Biochemist: The nanobody covers a surface of strands and adjoining loops on a beta-galactosidase C-terminal domain-containing protein from Streptomyces poonensis.

The target sequence is: MHEVPRGVEVTESHTESDSFLFFLNHLDEPVTLELRRAGTDALSGRTLAGGDMVRLDAAGVLMLRSRPTTERH

The starting nanobody is: QVQLVESGGGSVQPGGSLRLSCVVSGYTYSIKLIGWFRQVPGKGLEWVSGILPRDGSPYYADSVKGRFTISQDNAKNTVYLQMNSLKPEDTAMYYCAAAVLTPSGGTRFAYWGKGTQVTVSS

Structure prediction before any mutation:
Amino acid sequence: MHEVPRGVEVTESHTESDSFLFFLNHLDEPVTLELRRAGTDALSGRTLAGGDMVRLDAAGVLMLRSRPTTERH
Amino acid sequence: QVQLVESGGGSVQPGGSLRLSCVVSGYTYSIKLIGWFRQVPGKGLEWVSGILPRDGSPYYADSVKGRFTISQDNAKNTVYLQMNSLKPEDTAMYYCAAAVLTPSGGTRFAYWGKGTQVTVSS
Repeated sequence: MHEVPRGVEVTESHTESDSFLFFLNHLDEPVTLELRRAGTDALSGRTLAGGDMVRLDAAGVLMLRSRPTTERH
Repeated sequence: QVQLVESGGGSVQPGGSLRLSCVVSGYTYSIKLIGWFRQVPGKGLEWVSGILPRDGSPYYADSVKGRFTISQDNAKNTVYLQMNSLKPEDTAMYYCAAAVLTPSGGTRFAYWGKGTQVTVSS
């Protein structure tokens, strides 16, 4: 379970080969959150690490794709 | 400049089907994700489904997997949400939204439709 600041929606989904975290800032102002897992933002292509501080603009979205930590395919 | 227009909402009985359409017009160059959201009065906005225009990759919230299908028709600049096996808890105002890449390298939902109502009840 990923904790998020007030105003940020988080949705987590898993398959056998992939997972993603969808973060949406519902506020009309920017919010910063700390990531708790690594992955790639499927929307921008940026690589992000656990512990990174990420700024979501007003209505900002991050679709963080990460593989389950146990497997390479 | 980018405009999103939803249609296809309505009232159906439990187990019924509806297809929502979202027609996208205006500038679309930076759109990275088109999504469907829903809101029940007195509740927060909930993400339902999204599709990446680049390759058509679909994504779903767990609550709708297996019942809803998102798709696109690039020739018509339209995104569809086929909703099958509808339940009363699917009752909500449904919004189409487009997320665009920003100069800072992030992505934000900058464009929203006005919504289309879906009501599932006997």

What does that surface offer?

Structural biologist: A hydrophobic patch of Phe20, Phe22, Leu24, Leu43, Val61 and Met63, with polar residues nearby. Nothing here is measured: structures and binding effects all come from a model. Numbering is sequential along each chain, without an antibody scheme. Every mutation is in the nanobody, and each variant is compared with the best design so far, the parent sequence.

Biochemist: What about phenylalanine 109 to isoleucine, in CDR3?

Structural biologist: Phe109 rests against the target's Phe22, Leu24 and Val61, and its backbone hydrogen-bonds to Ala59. The mutation is predicted to be harmless, but is not kept. Isoleucine loses only Phe22, which the nanobody's Leu33 now reaches, perhaps compensating.

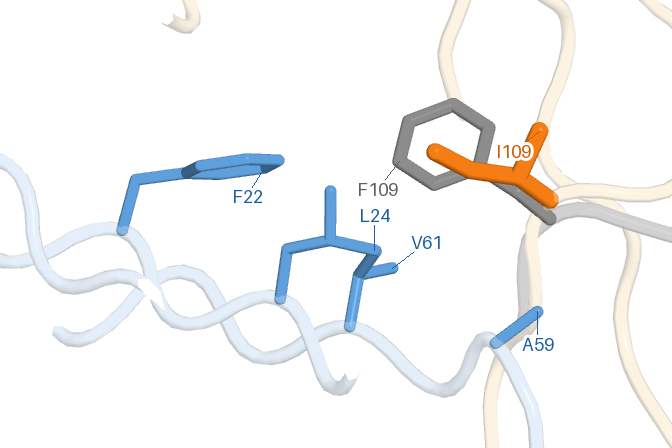
Phenylalanine 109 to isoleucine near target Phe22, Leu24 and Val61, with the old side chain gray, the new one orange and target residues blue. Throughout, dashed lines are the polar contacts of just the one model drawn; a bond that most other predictions lack is treated as absent in the text.

Biochemist: And phenylalanine 109 to tyrosine, against those same residues?

Structural biologist: It ranks lower, with no reliable placement on the target. The added hydroxyl may be hard to accommodate among hydrophobic side chains.

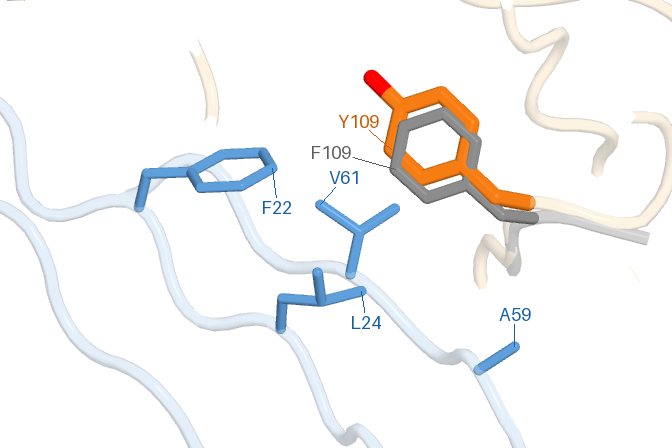
Phenylalanine 109 to tyrosine, with target Phe22, Leu24 and Val61.

Biochemist: Suppose we pair tyrosine 59 to lysine with threonine 107 to serine?

Structural biologist: Tyr59, in CDR2, lies on target Phe20 and Met63 and hydrogen-bonds to Arg65. Thr107, in CDR3, touches target Leu43 and Val61, bonding backbone to backbone with the latter. The pair is predicted to be harmless, and the parent sequence stays. The Arg65 bond and Val61 packing go, but the surviving contacts apparently suffice.

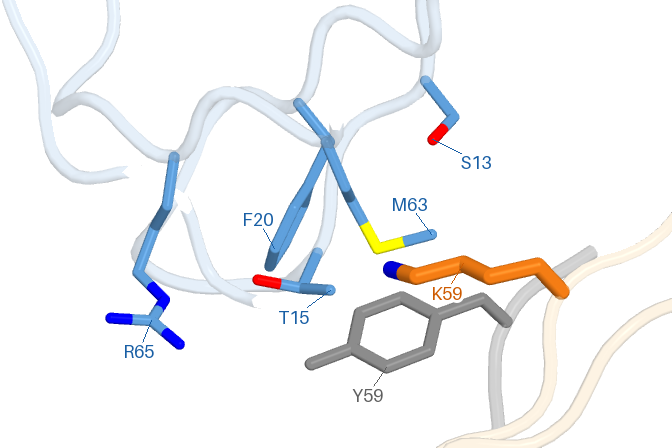
Tyrosine 59 to lysine, with target Phe20, Met63 and Arg65.

Biochemist: What does alanine 99 to arginine do?

Structural biologist: This CDR3 alanine just grazes target Val61. The variant ranks far lower, and its docking is uncertain. A long, charged side chain probably finds no room there.

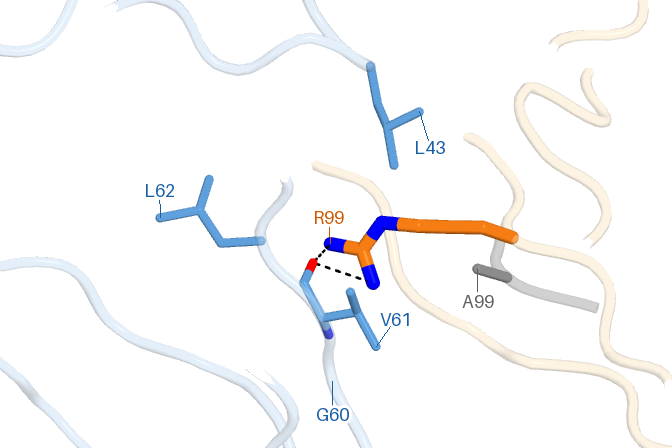
Alanine 99 to arginine, with target Leu43, Gly60, Val61 and Leu62.

Biochemist: Take tyrosine 59 to tryptophan with glycine 106 to glutamate.

Structural biologist: Tyr59 has the contacts I described, while Gly106, in CDR3, brushes target Arg46. The variant ranks about level and is set aside. Tryptophan adds target Ser13 but loses the Arg65 bond. Glutamate forms a salt bridge with target Arg55 and bonds to Asp57's backbone, yet approaches its negative charge. Gains and costs may cancel.

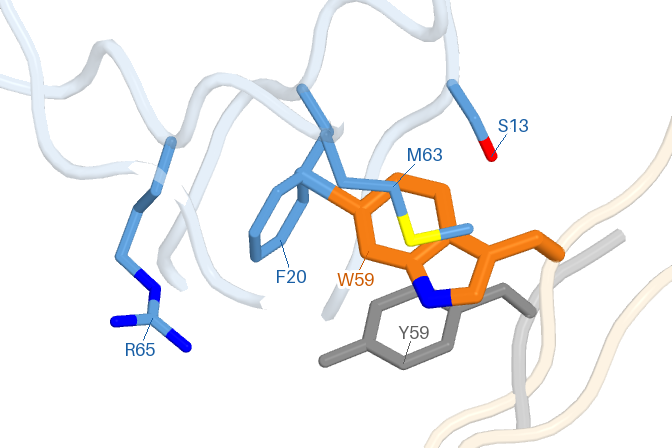
Tyrosine 59 to tryptophan, with target Ser13, Phe20, Met63 and Arg65.

Biochemist: How about lysine 32 to arginine, in CDR1?

Structural biologist: Lys32 makes only glancing contact with target Leu43. The mutation is predicted to be helpful and enters the parent sequence. Arginine packs against Leu43 and hydrogen-bonds to its backbone, suggesting that its broad guanidinium group reaches this loop better.

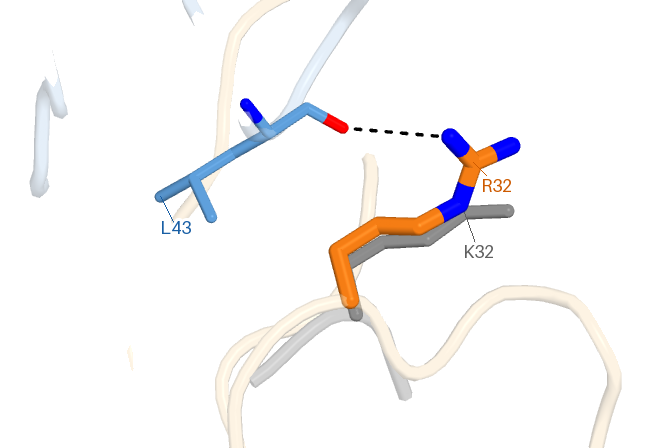
Lysine 32 to arginine, beside target Leu43.

Biochemist: And threonine 107 to lysine?

Structural biologist: Thr107 still sits against target Leu43 and Val61. Lysine is predicted to be very harmful, despite a new salt bridge to target Asp41. The nanobody's Leu52 loses Leu43, and its Arg108 loses a bond to Ala58, so the long side chain may dislodge its neighbours.

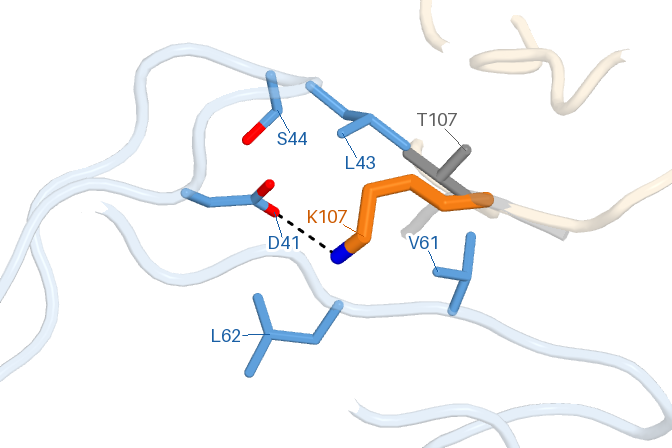
Threonine 107 to lysine, with target Asp41, Leu43 and Val61.

Biochemist: What about threonine 107 to aspartate, in that same spot?

Structural biologist: That ranks higher and is carried forward. Aspartate keeps the Leu43 contact and Val61 backbone bond, though it lies near the like-charged Asp41. Elsewhere, the nanobody's Arg32 gains target Ser44 and its Asp62 bonds to Ser13. Shortness may matter more than charge, but the local contacts don't explain the gain.

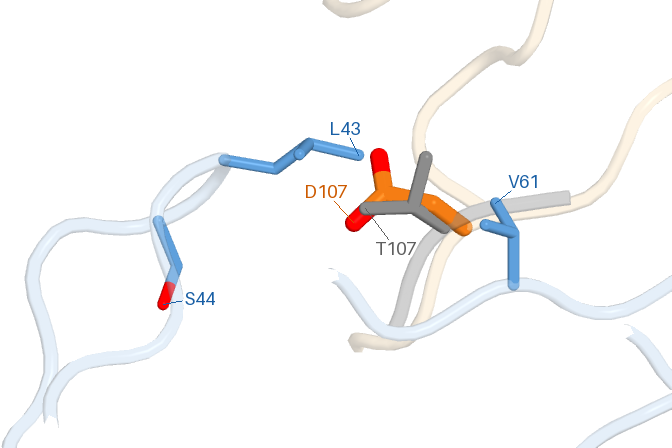
Threonine 107 to aspartate, with target Leu43, Ser44 and Val61.

Biochemist: Consider leucine 52 to valine with proline 58 to threonine, both in CDR2.

Structural biologist: Leu52 leans on target Ala42 and Leu43, and Pro58 has no lasting contact. Together the mutations are predicted to be helpful, and both join the parent sequence. Valine only skims those residues and threonine gains no partner. The loop might settle more comfortably, but neither mutation can be credited alone.

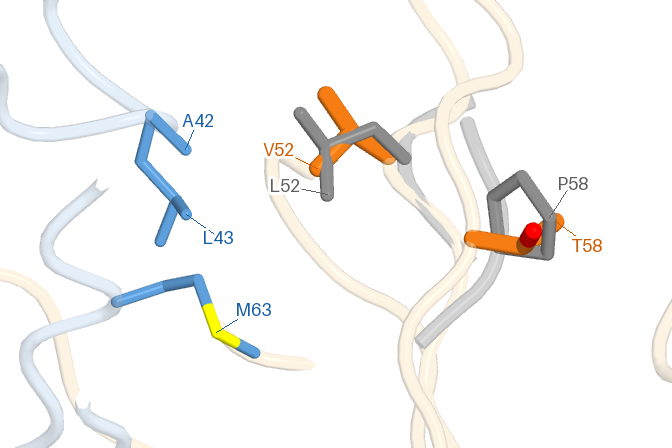
Leucine 52 to valine and proline 58 to threonine, with target Ala42, Leu43 and Met63.

Biochemist: What happens with aspartate 107 to methionine?

Structural biologist: Asp107 touches target Leu43 and pairs with Val61's backbone. Methionine ranks much lower, without a trustworthy bound arrangement. Taken with lysine, this suggests that long side chains fit poorly here, charged or not.

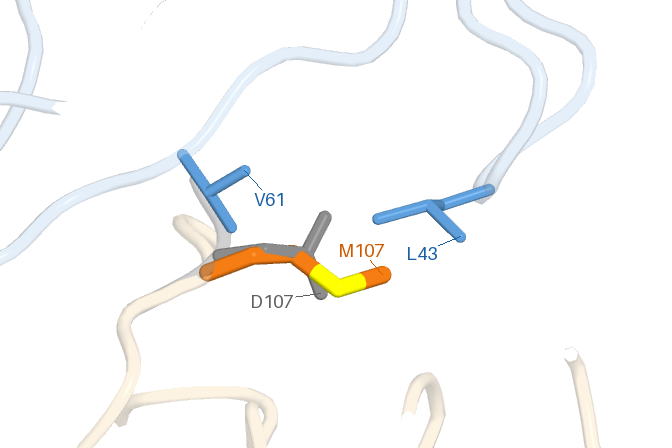
Aspartate 107 to methionine, with target Leu43 and Val61.

Biochemist: And serine 57 to asparagine?

Structural biologist: This CDR2 serine has no regular partner on the target. The mutation is predicted to be harmless and is not retained. Asparagine just reaches target Arg65, probably too lightly to matter.

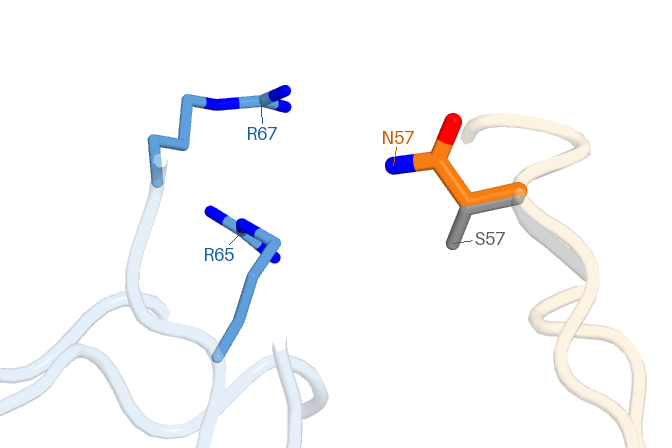
Serine 57 to asparagine, with target Arg65 and Arg67.

Biochemist: What if serine 57 to asparagine comes with threonine 102 to glycine?

Structural biologist: Ser57 lacks a partner, but Thr102, in CDR3, hydrogen-bonds to target Asp57. This variant ranks lower. Glycine loses that bond, neighbouring loop residues pick up Asp57, and the nanobody's Arg32 leaves Leu43. Since asparagine alone changes little, glycine is the likelier cause, perhaps by loosening the loop.

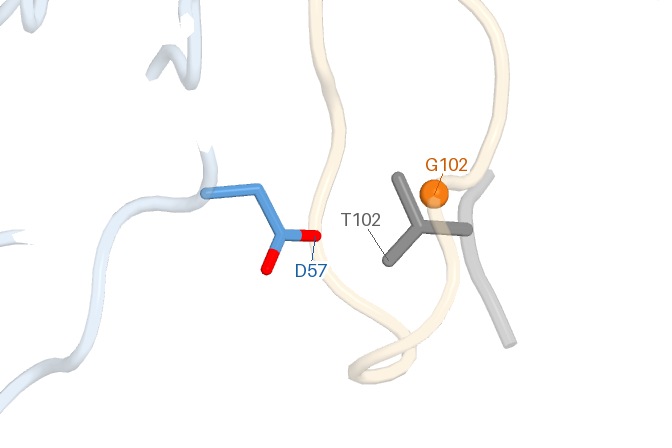
Threonine 102 to glycine, beside target Asp57.

Biochemist: How does tyrosine 29 to serine fare?

Structural biologist: Tyr29, in CDR1, makes no consistent target contact. The ranking is essentially unchanged, so the parent sequence stands. Serine makes none either, so the position appears to lie outside the interface.

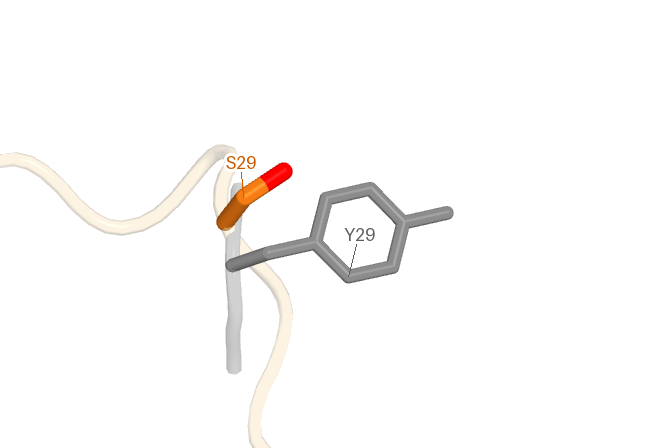
Tyrosine 29 to serine, with no target residue close enough to draw.

Biochemist: And phenylalanine 109 to leucine?

Structural biologist: The ring still covers target Phe22, Leu24 and Val61. Leucine is predicted to be harmful. It loses Phe22, while the nanobody's Phe37 loses Leu24 and its Trp47 loses a bond to Glu9. Isoleucine also gives up Phe22, harmlessly, so the difference may lie in these wider shifts or the changed parent sequence.

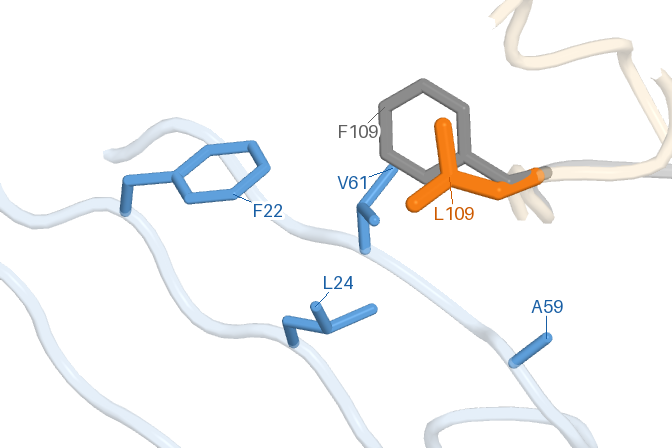
Phenylalanine 109 to leucine, with target Phe22, Leu24 and Val61.

Biochemist: What about arginine 54 to aspartate, in CDR2?

Structural biologist: Arg54 hydrogen-bonds to the backbone of target Ala42 and Leu43. The variant ranks far lower. Aspartate, short and unable to donate those bonds, makes no steady contact, and the nanobody's Arg32 also slips off Leu43. Arg54 probably anchors this loop.

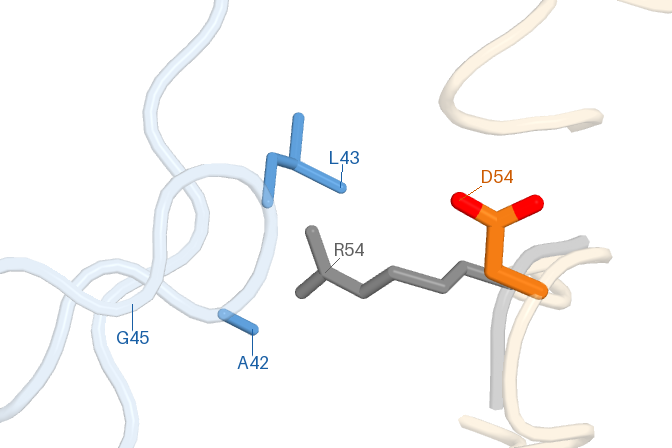
Arginine 54 to aspartate, with target Ala42, Leu43 and Gly45.

Biochemist: Take valine 52 to tyrosine with serine 104 to lysine.

Structural biologist: Val52 lightly touches target Ala42 and Leu43, and Ser104, in CDR3, hydrogen-bonds to target Asp57. The combination is predicted to be very harmful, and no dependable complex emerges. Tyrosine could crowd the target or lysine could disrupt that bond; their effects can't be separated.

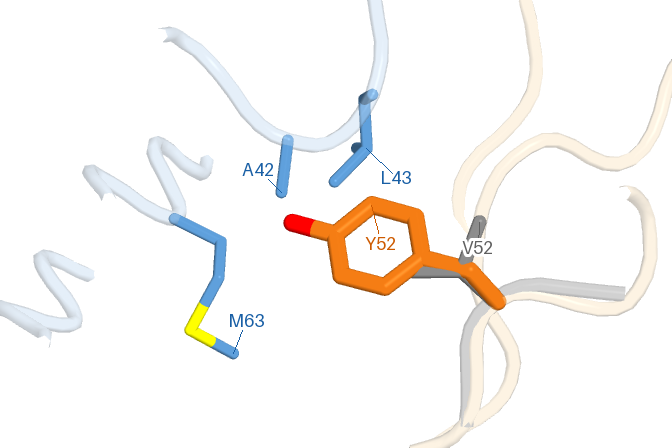
Valine 52 to tyrosine, laid onto the earlier design's pose, with target Ala42, Leu43 and Met63.

Biochemist: And serine 57 to valine?

Structural biologist: Ser57 has no target contact to lose, yet valine ranks lower. It gains no partner, while the nanobody's Arg32 loses Leu43 and its Trp47 loses Met63. A branched, nonpolar residue may reshape CDR2 where asparagine does not, though the contacts leave this unresolved.

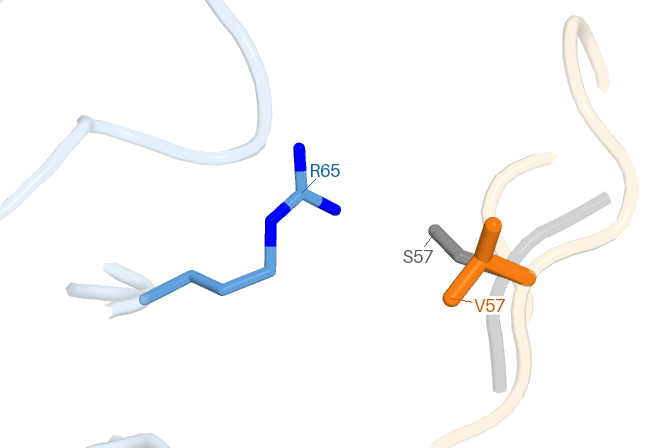
Serine 57 to valine, with target Arg65.

Biochemist: What does arginine 32 to proline do?

Structural biologist: Arg32 lies against target Leu43 and Ser44. Proline ranks much lower, with no convincing position on the target. It lacks arginine's reach and may also distort CDR1.

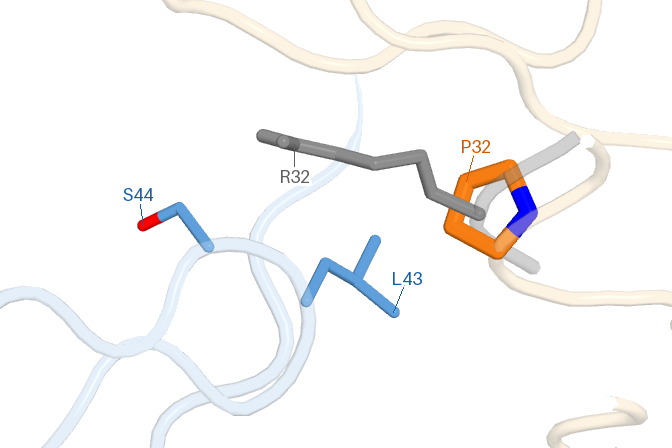
Arginine 32 to proline, with target Leu43 and Ser44.

Biochemist: Which design comes out best overall?

Structural biologist: The one combining lysine 32 to arginine, leucine 52 to valine, proline 58 to threonine and threonine 107 to aspartate. It ranks far higher than the start, although its predicted interface is only moderately certain.

Its sequence is: QVQLVESGGGSVQPGGSLRLSCVVSGYTYSIRLIGWFRQVPGKGLEWVSGIVPRDGSTYYADSVKGRFTISQDNAKNTVYLQMNSLKPEDTAMYYCAAAVLTPSGGDRFAYWGKGTQVTVSS

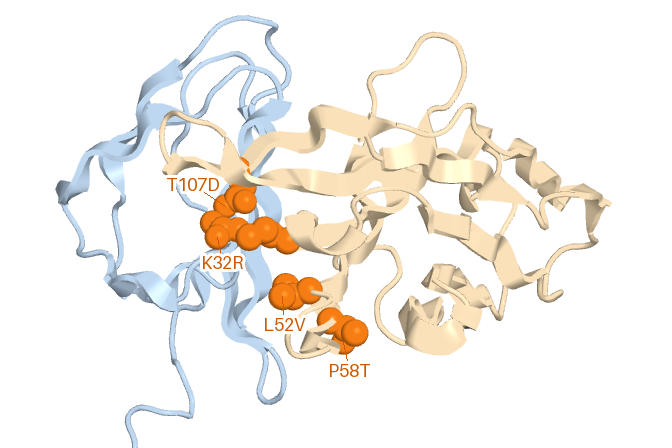
The final complex, with the target pale blue, the nanobody pale orange and side chains that differ from the start as orange spheres.

Biochemist: So what does this target want from a binder?

Structural biologist: The predictions favor hydrophobic cover for its central patch, supplied by the nanobody's Leu33, Phe37, Trp47, Tyr59 and Phe109. They favor arginines at 32 and 54 against the target loop around Leu43, and a hydrogen-bonding residue such as Thr102 facing target Asp57. CDR3 pairs its backbone with target Val61 and Ala59, and does best with a short polar residue at 107, especially aspartate, and phenylalanine at 109, where isoleucine is tolerated. Valine at 52 and threonine at 58 are favored as a pair.

They disfavor long side chains at 107, even with a salt bridge on offer, along with arginine at 99, tyrosine or leucine at 109, aspartate at 54, valine at 57, proline at 32, and tyrosine at 52 combined with lysine at 104.